# Side-chain replacements in a nanobody against Tistrella PqqD

The target is the pyrroloquinoline quinone biosynthesis peptide chaperone PqqD from *Tistrella*.

Target sequence: MNGGELPDPSARPRLARGVRLRQDPVRNRIILLAPESVIEANPSALAVLKACTGEVTIAAMAADLAARFGADRALVEADIRRLIADLVRRRLVVLA

Starting nanobody (numbered sequentially): EVQLLESGGGLVQPGGSLRLSCAASGRTSSIRVMGWFRQAPGKGREFVATIRWSDGSTYYGDSVKGRFTISRDNSKNTAYLQMNSLRAEDTAVYYCAAIQGYVVAPGGPEFYDYWGQGTQVTVSS

Predicted complex (target, then binder):
């Protein structure tokens, strides 16, 4: 993935090795990841991170989240692409 | 903690312009999105505009598209809302808001972690 470019919607993101998700079910906000990184995310971003298994395309994530949150699919897809690009840059996500 | 301080509200005639500012202070490095909401008496908070801090991309509510412009100055941790062609229905308390951490689909007020105290905008009719 290019540092300045967004991943294609057909990409299948996967959490990088050693990255673990932890969430506070009451707050639904905290993700504890790699040894030196703590990232906060809202419920919709957490749903994306949980789907980062290497088996789900960005396009499919966007369709699911848009339906679940009643949001515009194209805007959700753009937001997911931006999120994944940042995580790849941080080495927390890889594209298969 | 992040604190948000709005300024620039006031009384303006229909068709006029006003520029709101929202200065962020405190632990600002984690801010990912800043935006504006407004609340008229007896109504819920209405989404006005949002800007992503990383790439400057913007989103606007349908009622303000083409009239309002959100912008940022990262060196001052400040977001601005330029409001042109003001109408009586724009009268409201305008709230600055910010999201800490990652977000997808940032339209609703429930996604915002920090809020300013609000600044009154009154468009006289």
């Amino acid at each position: 993935m290019n540092g300045g470019e967004l991943p294609d919607p057909s990409a299948r993101p996967r959490l990088a090795r050693g990255v673990r998700l932890r969430q506070d079910p009451v707050r639904n906000r905290i993700i504890l990841l790699a040894p030196e990184s703590v990232i906060e995310a809202n419920p919709s971003a957490l749903a994306v991170l949980k789907a980062c298994t290497g088996e789900v395309t960005i396009a499919a994530m966007a369709a699911d989240l848009a339906a679940r949150f009643g949001a515009d699919r194209a805007l959700v897809e753009a937001d997911i692409r931006r999120l994944i690009a940042d995580l790849v840059r941080r080495r927390l996500v890889v594209l298969a | 903690e992040v604190q948000l301080l709005e300024s620039g509200g006031g009384l303006v005639q229909p068709g006029g312009s006003l520029r709101l500012s929202c200065a962020a202070s405190g632990r600002t490095s984690s801010i990912r999105v800043m935006g504006w909401f407004r609340q008229a008496p007896g109504k819920g908070r209405e989404f006005v505009a949002t800007i992503r801090w990383s790439d400057g991309s913007t989103y606007y509510g349908d009622s303000v598209k083409g009239r309002f412009t959100i912008s940022r100055d990262n060196s001052k941790n400040t977001a601005y809302l330029q409001m042109n062609s003001l109408r009586a229905e724009d009268t409201a308390v305008y709230y600055c808001a910010a999201i800490q951490g990652y977000v997808v689909a940032p339209g609703g007020p429930e996604f915002y972690d920090y809020w300013g105290q609000g600044t009154q905008v009154t468009v006289s009719s």

All structures and outcomes are computed, not measured.

## Tyr102→Arg + Asp113→Pro

Tyr102→Arg + Asp113→Pro, both in CDR3, is disfavored by the calculation relative to the starting nanobody, which remains the template. Neither molecule is placed reliably on the target, so contacts offer no explanation.

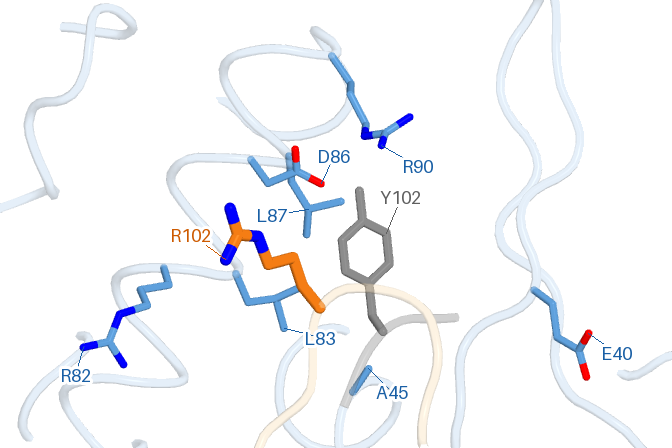
Tyr102→Arg with target Asp86 and Arg90 (old side chain gray, new orange, target residues blue). Each close-up shows one of several predicted models, with close polar atoms joined by dashes; some don't hold up in repeat predictions, and the text doesn't count them.

## Tyr59→Trp + Gly101→Ile + Phe111→Arg

The calculation disfavors Tyr59→Trp + Gly101→Ile + Phe111→Arg. These CDR2 and CDR3 replacements leave the binding geometry unresolved.

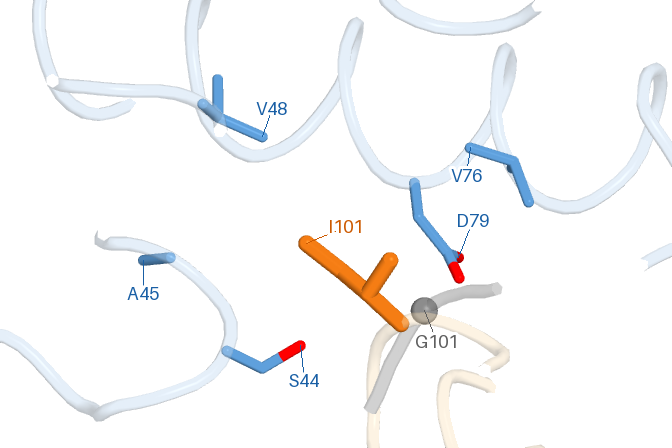
Gly101→Ile with target Ser44, Val48 and Asp79, the old binder superposed on the new pose.

## Gly101→Lys + Val103→Thr + Phe111→Leu

Gly101→Lys + Val103→Thr + Phe111→Leu is favored and becomes the template. A defined complex emerges, with binder Lys101 lying against target Arg29, Glu40, Ala41 and Asn42. Binder Thr103 hydrogen-bonds to target Asn42, which binder Leu111 also touches. Threonine adds a hydroxyl to a valine-like shape, plausibly suiting this polar loop residue, but the individual contributions are not separated.

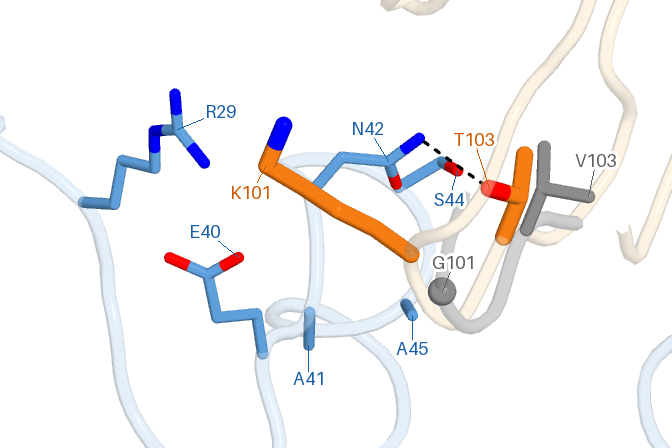
Gly101→Lys + Val103→Thr with target Arg29, Glu40, Ala41 and Asn42.

## Lys101→Pro + Leu111→Phe

Lys101→Pro + Leu111→Phe is disfavored. Binder Pro101 retains lysine's contacts except with target Asn42, and Phe111 exchanges that same partner for target Ser44 and Phe69. Binder Asp113 gains a salt bridge to target Arg29, while binder Val104 loses target Leu83. The lost packing may outweigh the new ion pair.

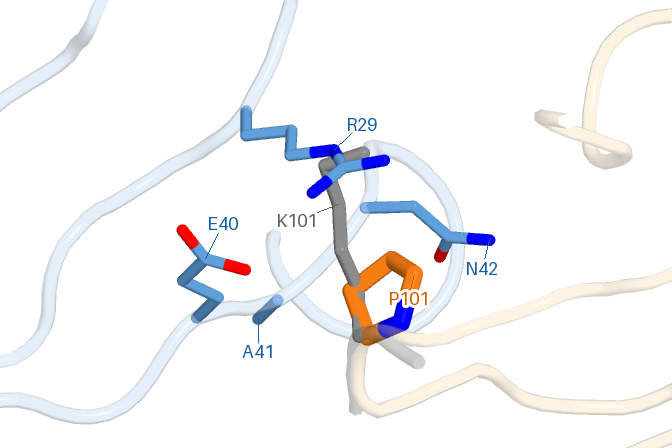
Lys101→Pro with target Arg29, Glu40, Ala41 and Asn42.

## Tyr59→Met + Tyr102→Thr

The calculation also disfavors Tyr59→Met + Tyr102→Thr. Binder Met59 preserves tyrosine's contact with target Leu75, and Thr102 keeps the backbone pairing with target Glu40 and Asn42. The shorter threonine picks up the target's Glu40 backbone and Ala45, but loses Tyr102's packing against target Ile39 and Leu87 and its hydrogen bonds to target Asp86 and Arg90. Binder Val104 also leaves target Leu65. Reduced reach at 102 is a plausible cause.

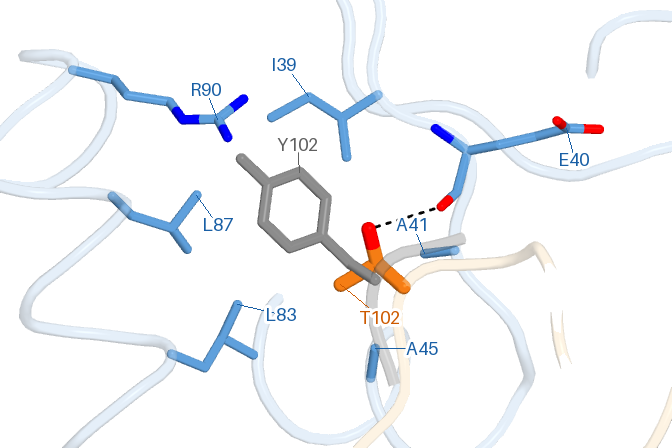
Tyr102→Thr with target Ile39, Leu83, Leu87 and Arg90.

## Arg32→Met + Tyr102→Phe + Leu111→Ile

Arg32→Met + Tyr102→Phe + Leu111→Ile is strongly disfavored, and the model no longer settles on a complex. Methionine removes a CDR1 positive charge from beside target Arg90, and isoleucine reshapes a contact with target Asn42. Phenylalanine lacks the hydroxyl available for bonding to target Asp86 and Arg90, perhaps the costliest change.

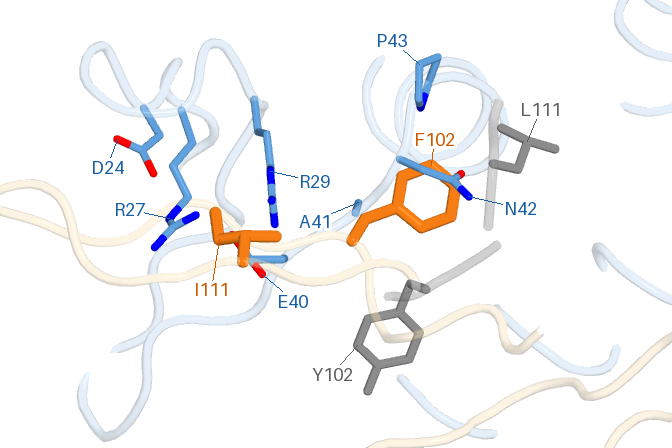
Tyr102→Phe + Leu111→Ile with target Glu40, Ala41 and Asn42, the variant superposed on the template's pose.

## Asp55→Tyr + Tyr59→Val + Lys101→Trp

Asp55→Tyr + Tyr59→Val + Lys101→Trp is heavily disfavored and yields no dependable placement. It removes the CDR2 carboxylate paired with target Arg82, shortens the side chain meeting target Leu75, and introduces a bulky ring at the position beside target Glu40. Any of these could contribute.

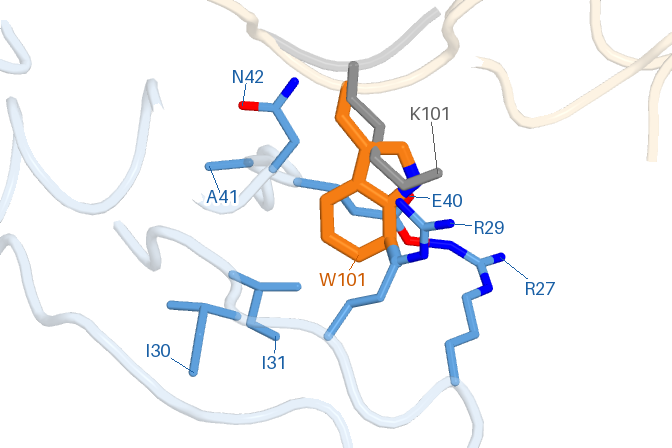
Lys101→Trp with target Arg29, Glu40 and Asn42.

## Val104→Trp + Ala105→Phe

The calculation strongly disfavors Val104→Trp + Ala105→Phe, leaving the docking uncertain. In the template, binder Val104 nestles among target Ser44, Leu65, Ile80 and Leu83, while the Ala105 backbone hydrogen-bonds to target Asp79. Adjacent aromatic rings probably exceed the space between these helices.

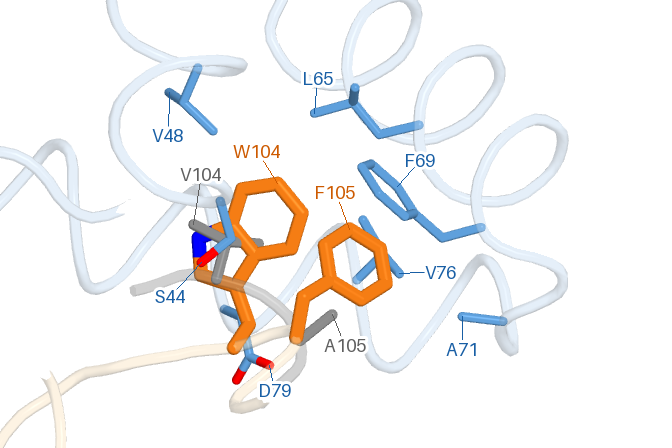
Val104→Trp + Ala105→Phe with target Ser44, Val48, Leu65 and Asp79.

## Arg52→Thr + Tyr102→Gly

Arg52→Thr + Tyr102→Gly is disfavored by a wide margin, with no reliable complex. Threonine cannot reproduce binder Arg52's salt bridge to target Asp79, although it removes a like charge near target Arg82. Glycine gives up all the side-chain interactions of binder Tyr102, so both replacements may remove anchors.

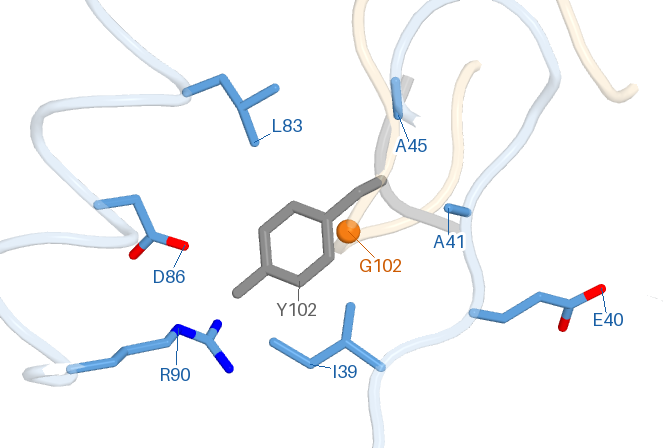
Tyr102→Gly with target Ile39, Leu83, Asp86 and Arg90.

## Thr103→Ala + Leu111→Met

For Thr103→Ala + Leu111→Met, the calculation is strongly unfavorable and the orientation becomes uncertain. Both template residues contact target Asn42. Alanine has no side-chain hydrogen-bonding group and methionine is more flexible than leucine, so either could loosen the hold there.

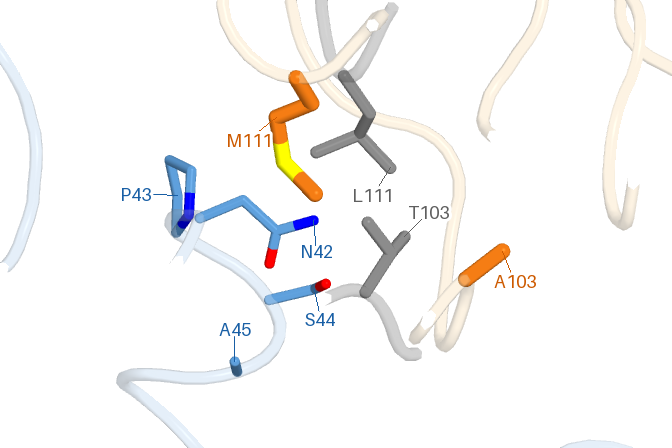
Thr103→Ala + Leu111→Met with target Asn42 and Ser44.

## Lys101→Asn + Leu111→Phe

Lys101→Asn + Leu111→Phe is disfavored and lacks a well-defined complex. Binder Phe111 was compatible with one alongside Pro101, suggesting that the short, polar asparagine substitutes poorly for lysine's packing along the target's Glu40–Ala41 strand.

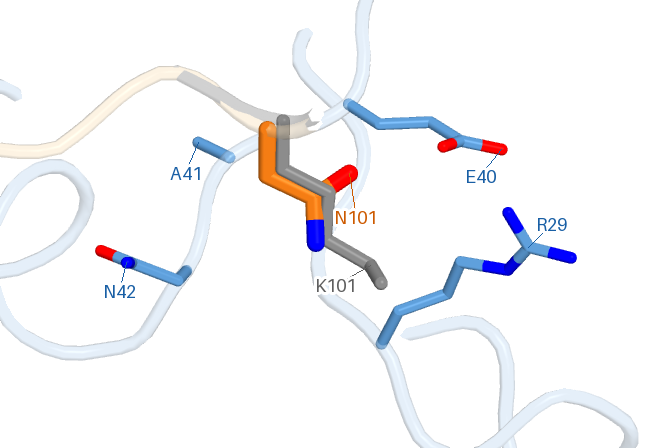
Lys101→Asn with target Arg29, Glu40, Ala41 and Asn42.

## Gly107→Asn

Gly107→Asn is favored by the calculation and is carried forward in the template. The CDR3 glycine has no persistent partner, whereas asparagine hydrogen-bonds to the backbone of target Gly70. Its amide appears well suited to this loop's accessible main chain, and as the sole replacement it accounts for the gain.

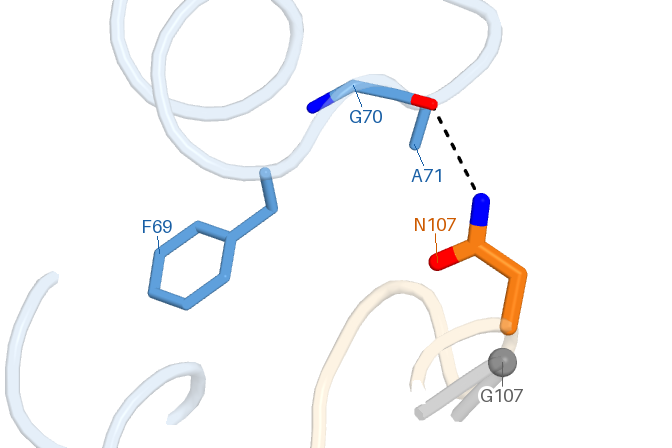
Gly107→Asn with target Phe69, Gly70 and Ala71.

## Tyr59→Phe + Val104→Asp + Glu110→Lys

Tyr59→Phe + Val104→Asp + Glu110→Lys is strongly disfavored, and the binder cannot be positioned with confidence. Phenylalanine retains a ring that could meet target Leu75, and binder Glu110 only grazes target Phe69. The likeliest liability is aspartate, which would put a negative charge among valine's hydrophobic neighbors and beside target Asp79.

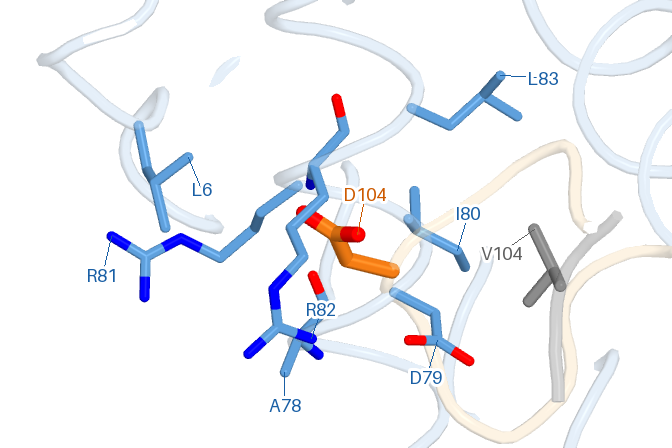
Val104→Asp with target Asp79, Ile80 and Leu83, the variant superposed on the template's pose.

## Tyr102→Phe + Val104→Leu + Pro106→Asn

The calculation heavily disfavors Tyr102→Phe + Val104→Leu + Pro106→Asn, and no trustworthy complex remains. Binder Pro106 only brushes target Asp79, though it may stiffen CDR3. Phenylalanine again removes the tyrosine hydroxyl, while leucine may crowd valine's site beside target Ile80 and Leu83.

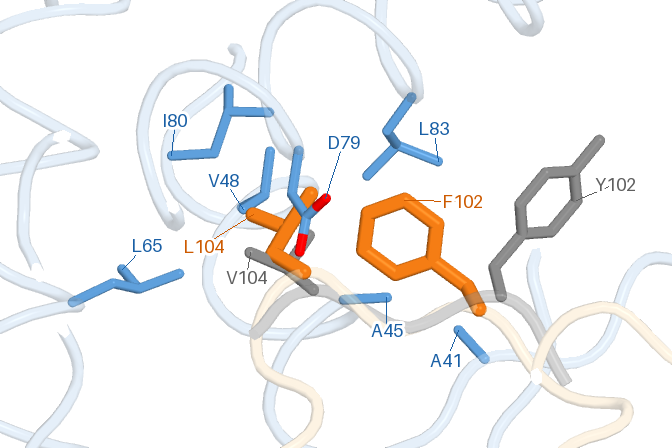
Tyr102→Phe + Val104→Leu with target Ala41, Ile80 and Leu83, the variant superposed on the template's pose.

## Lys101→Asn + Thr103→Leu + Asn107→Glu

Lys101→Asn + Thr103→Leu + Asn107→Glu is strongly disfavored, with an unresolved binding mode. Besides shortening binder residue 101, it removes the Thr103 hydroxyl, whose residue now bonds to target Asn42 and Ser44, and the Asn107 amide at target Gly70. These polar losses may compound one another.

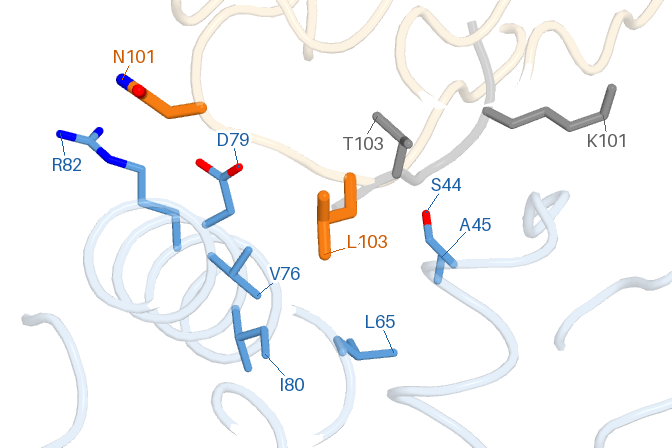
Lys101→Asn + Thr103→Leu with target Ser44, Ala45 and Asp79.

## Ser57→Trp

Ser57→Trp is disfavored. The CDR2 serine makes only glancing contact with target Arg82, whereas tryptophan rests against target Ala78, Asp79 and Arg82. Binder Arg52 is no longer close to target Arg82, and binder Thr103 gains packing against target Asn42. However, binder Thr103 and Leu111 both lose target Ser44, suggesting that the ring adds local contact at the expense of CDR3's fit.

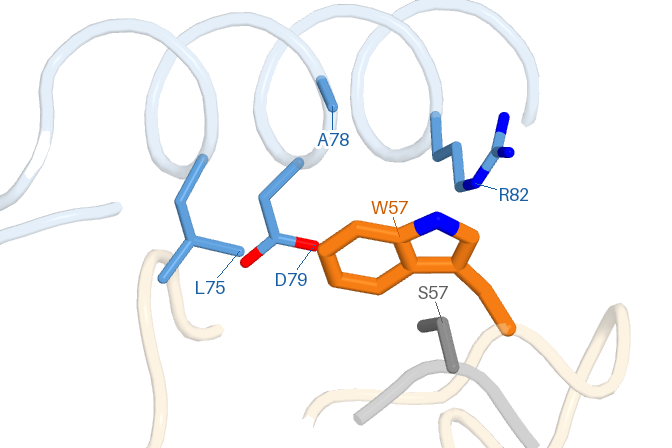
Ser57→Trp with target Ala78, Asp79 and Arg82.

## Pro106→Val + Gly108→Leu

Pro106→Val + Gly108→Leu is favored and becomes the template. Binder Val106 has no lasting target contact, but Leu108 meets target Phe69 where glycine had no steady partner. Binder Val104 gains target Val48, the Ala105 backbone bond switches from target Asp79 to Ser44, and binder Leu111 loses target Ser44. Both the added hydrophobic contact and a reseated loop could contribute.

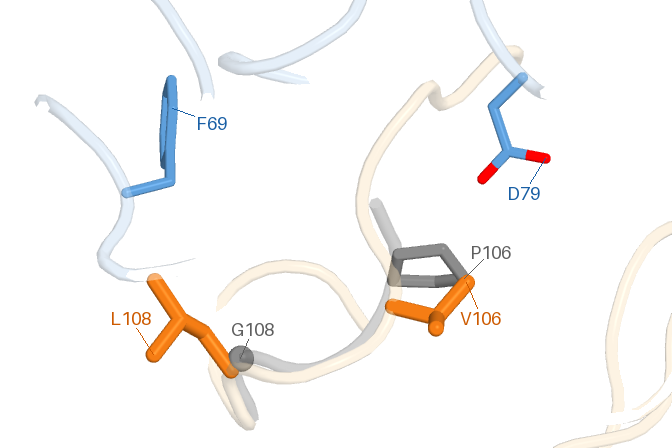
Pro106→Val + Gly108→Leu with target Phe69 and Asp79.

## Resulting design

The best design carries Gly101→Lys + Val103→Thr + Pro106→Val + Gly107→Asn + Gly108→Leu + Phe111→Leu. The calculation strongly favors it over the starting nanobody, although its predicted interface is only moderately confident.

Final sequence: EVQLLESGGGLVQPGGSLRLSCAASGRTSSIRVMGWFRQAPGKGREFVATIRWSDGSTYYGDSVKGRFTISRDNSKNTAYLQMNSLRAEDTAVYYCAAIQKYTVAVNLPELYDYWGQGTQVTVSS

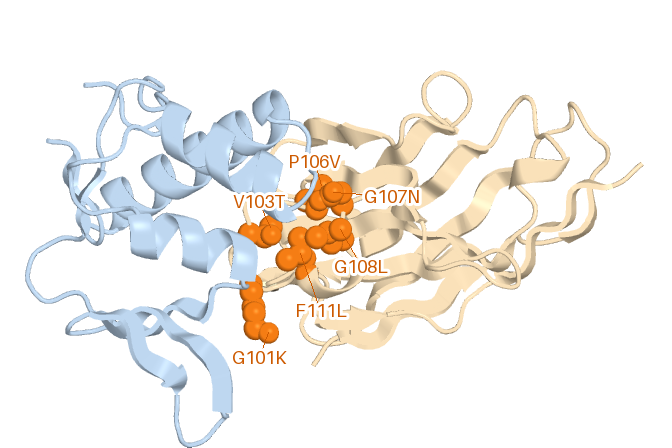
The final complex, with target pale blue, binder pale orange and side chains differing from the start as orange spheres.

## What the predictions favor against PqqD

The predictions favor a CDR3 that pairs with the backbone of target Glu40 and Asn42 and reaches between the neighboring helices. Binder position 102 appears to need tyrosine, with its ring against target Ile39, Ala41 and Leu83 and its hydroxyl toward target Asp86 and Arg90. Position 104 suits a compact hydrophobe, valine, beside target Val48, Ile80 and Leu83. Lys101, the small polar Thr103 and Leu111 complete the binder's hold around target Asn42.

At the periphery, the predictions favor an amide at binder 107 for the target Gly70 backbone and leucine at 108 for target Phe69. In CDR2, Arg52 and Asp55 complement target Asp79 and Arg82, and Tyr59 covers target Leu75.

Changes to avoid are bulk or charge at binder 104, loss of the hydroxyl at 103, replacement of Tyr102, removal of the CDR2 salt bridges, and tryptophan at 57. Only the last was tested alone, so the others are inferences from combined replacements.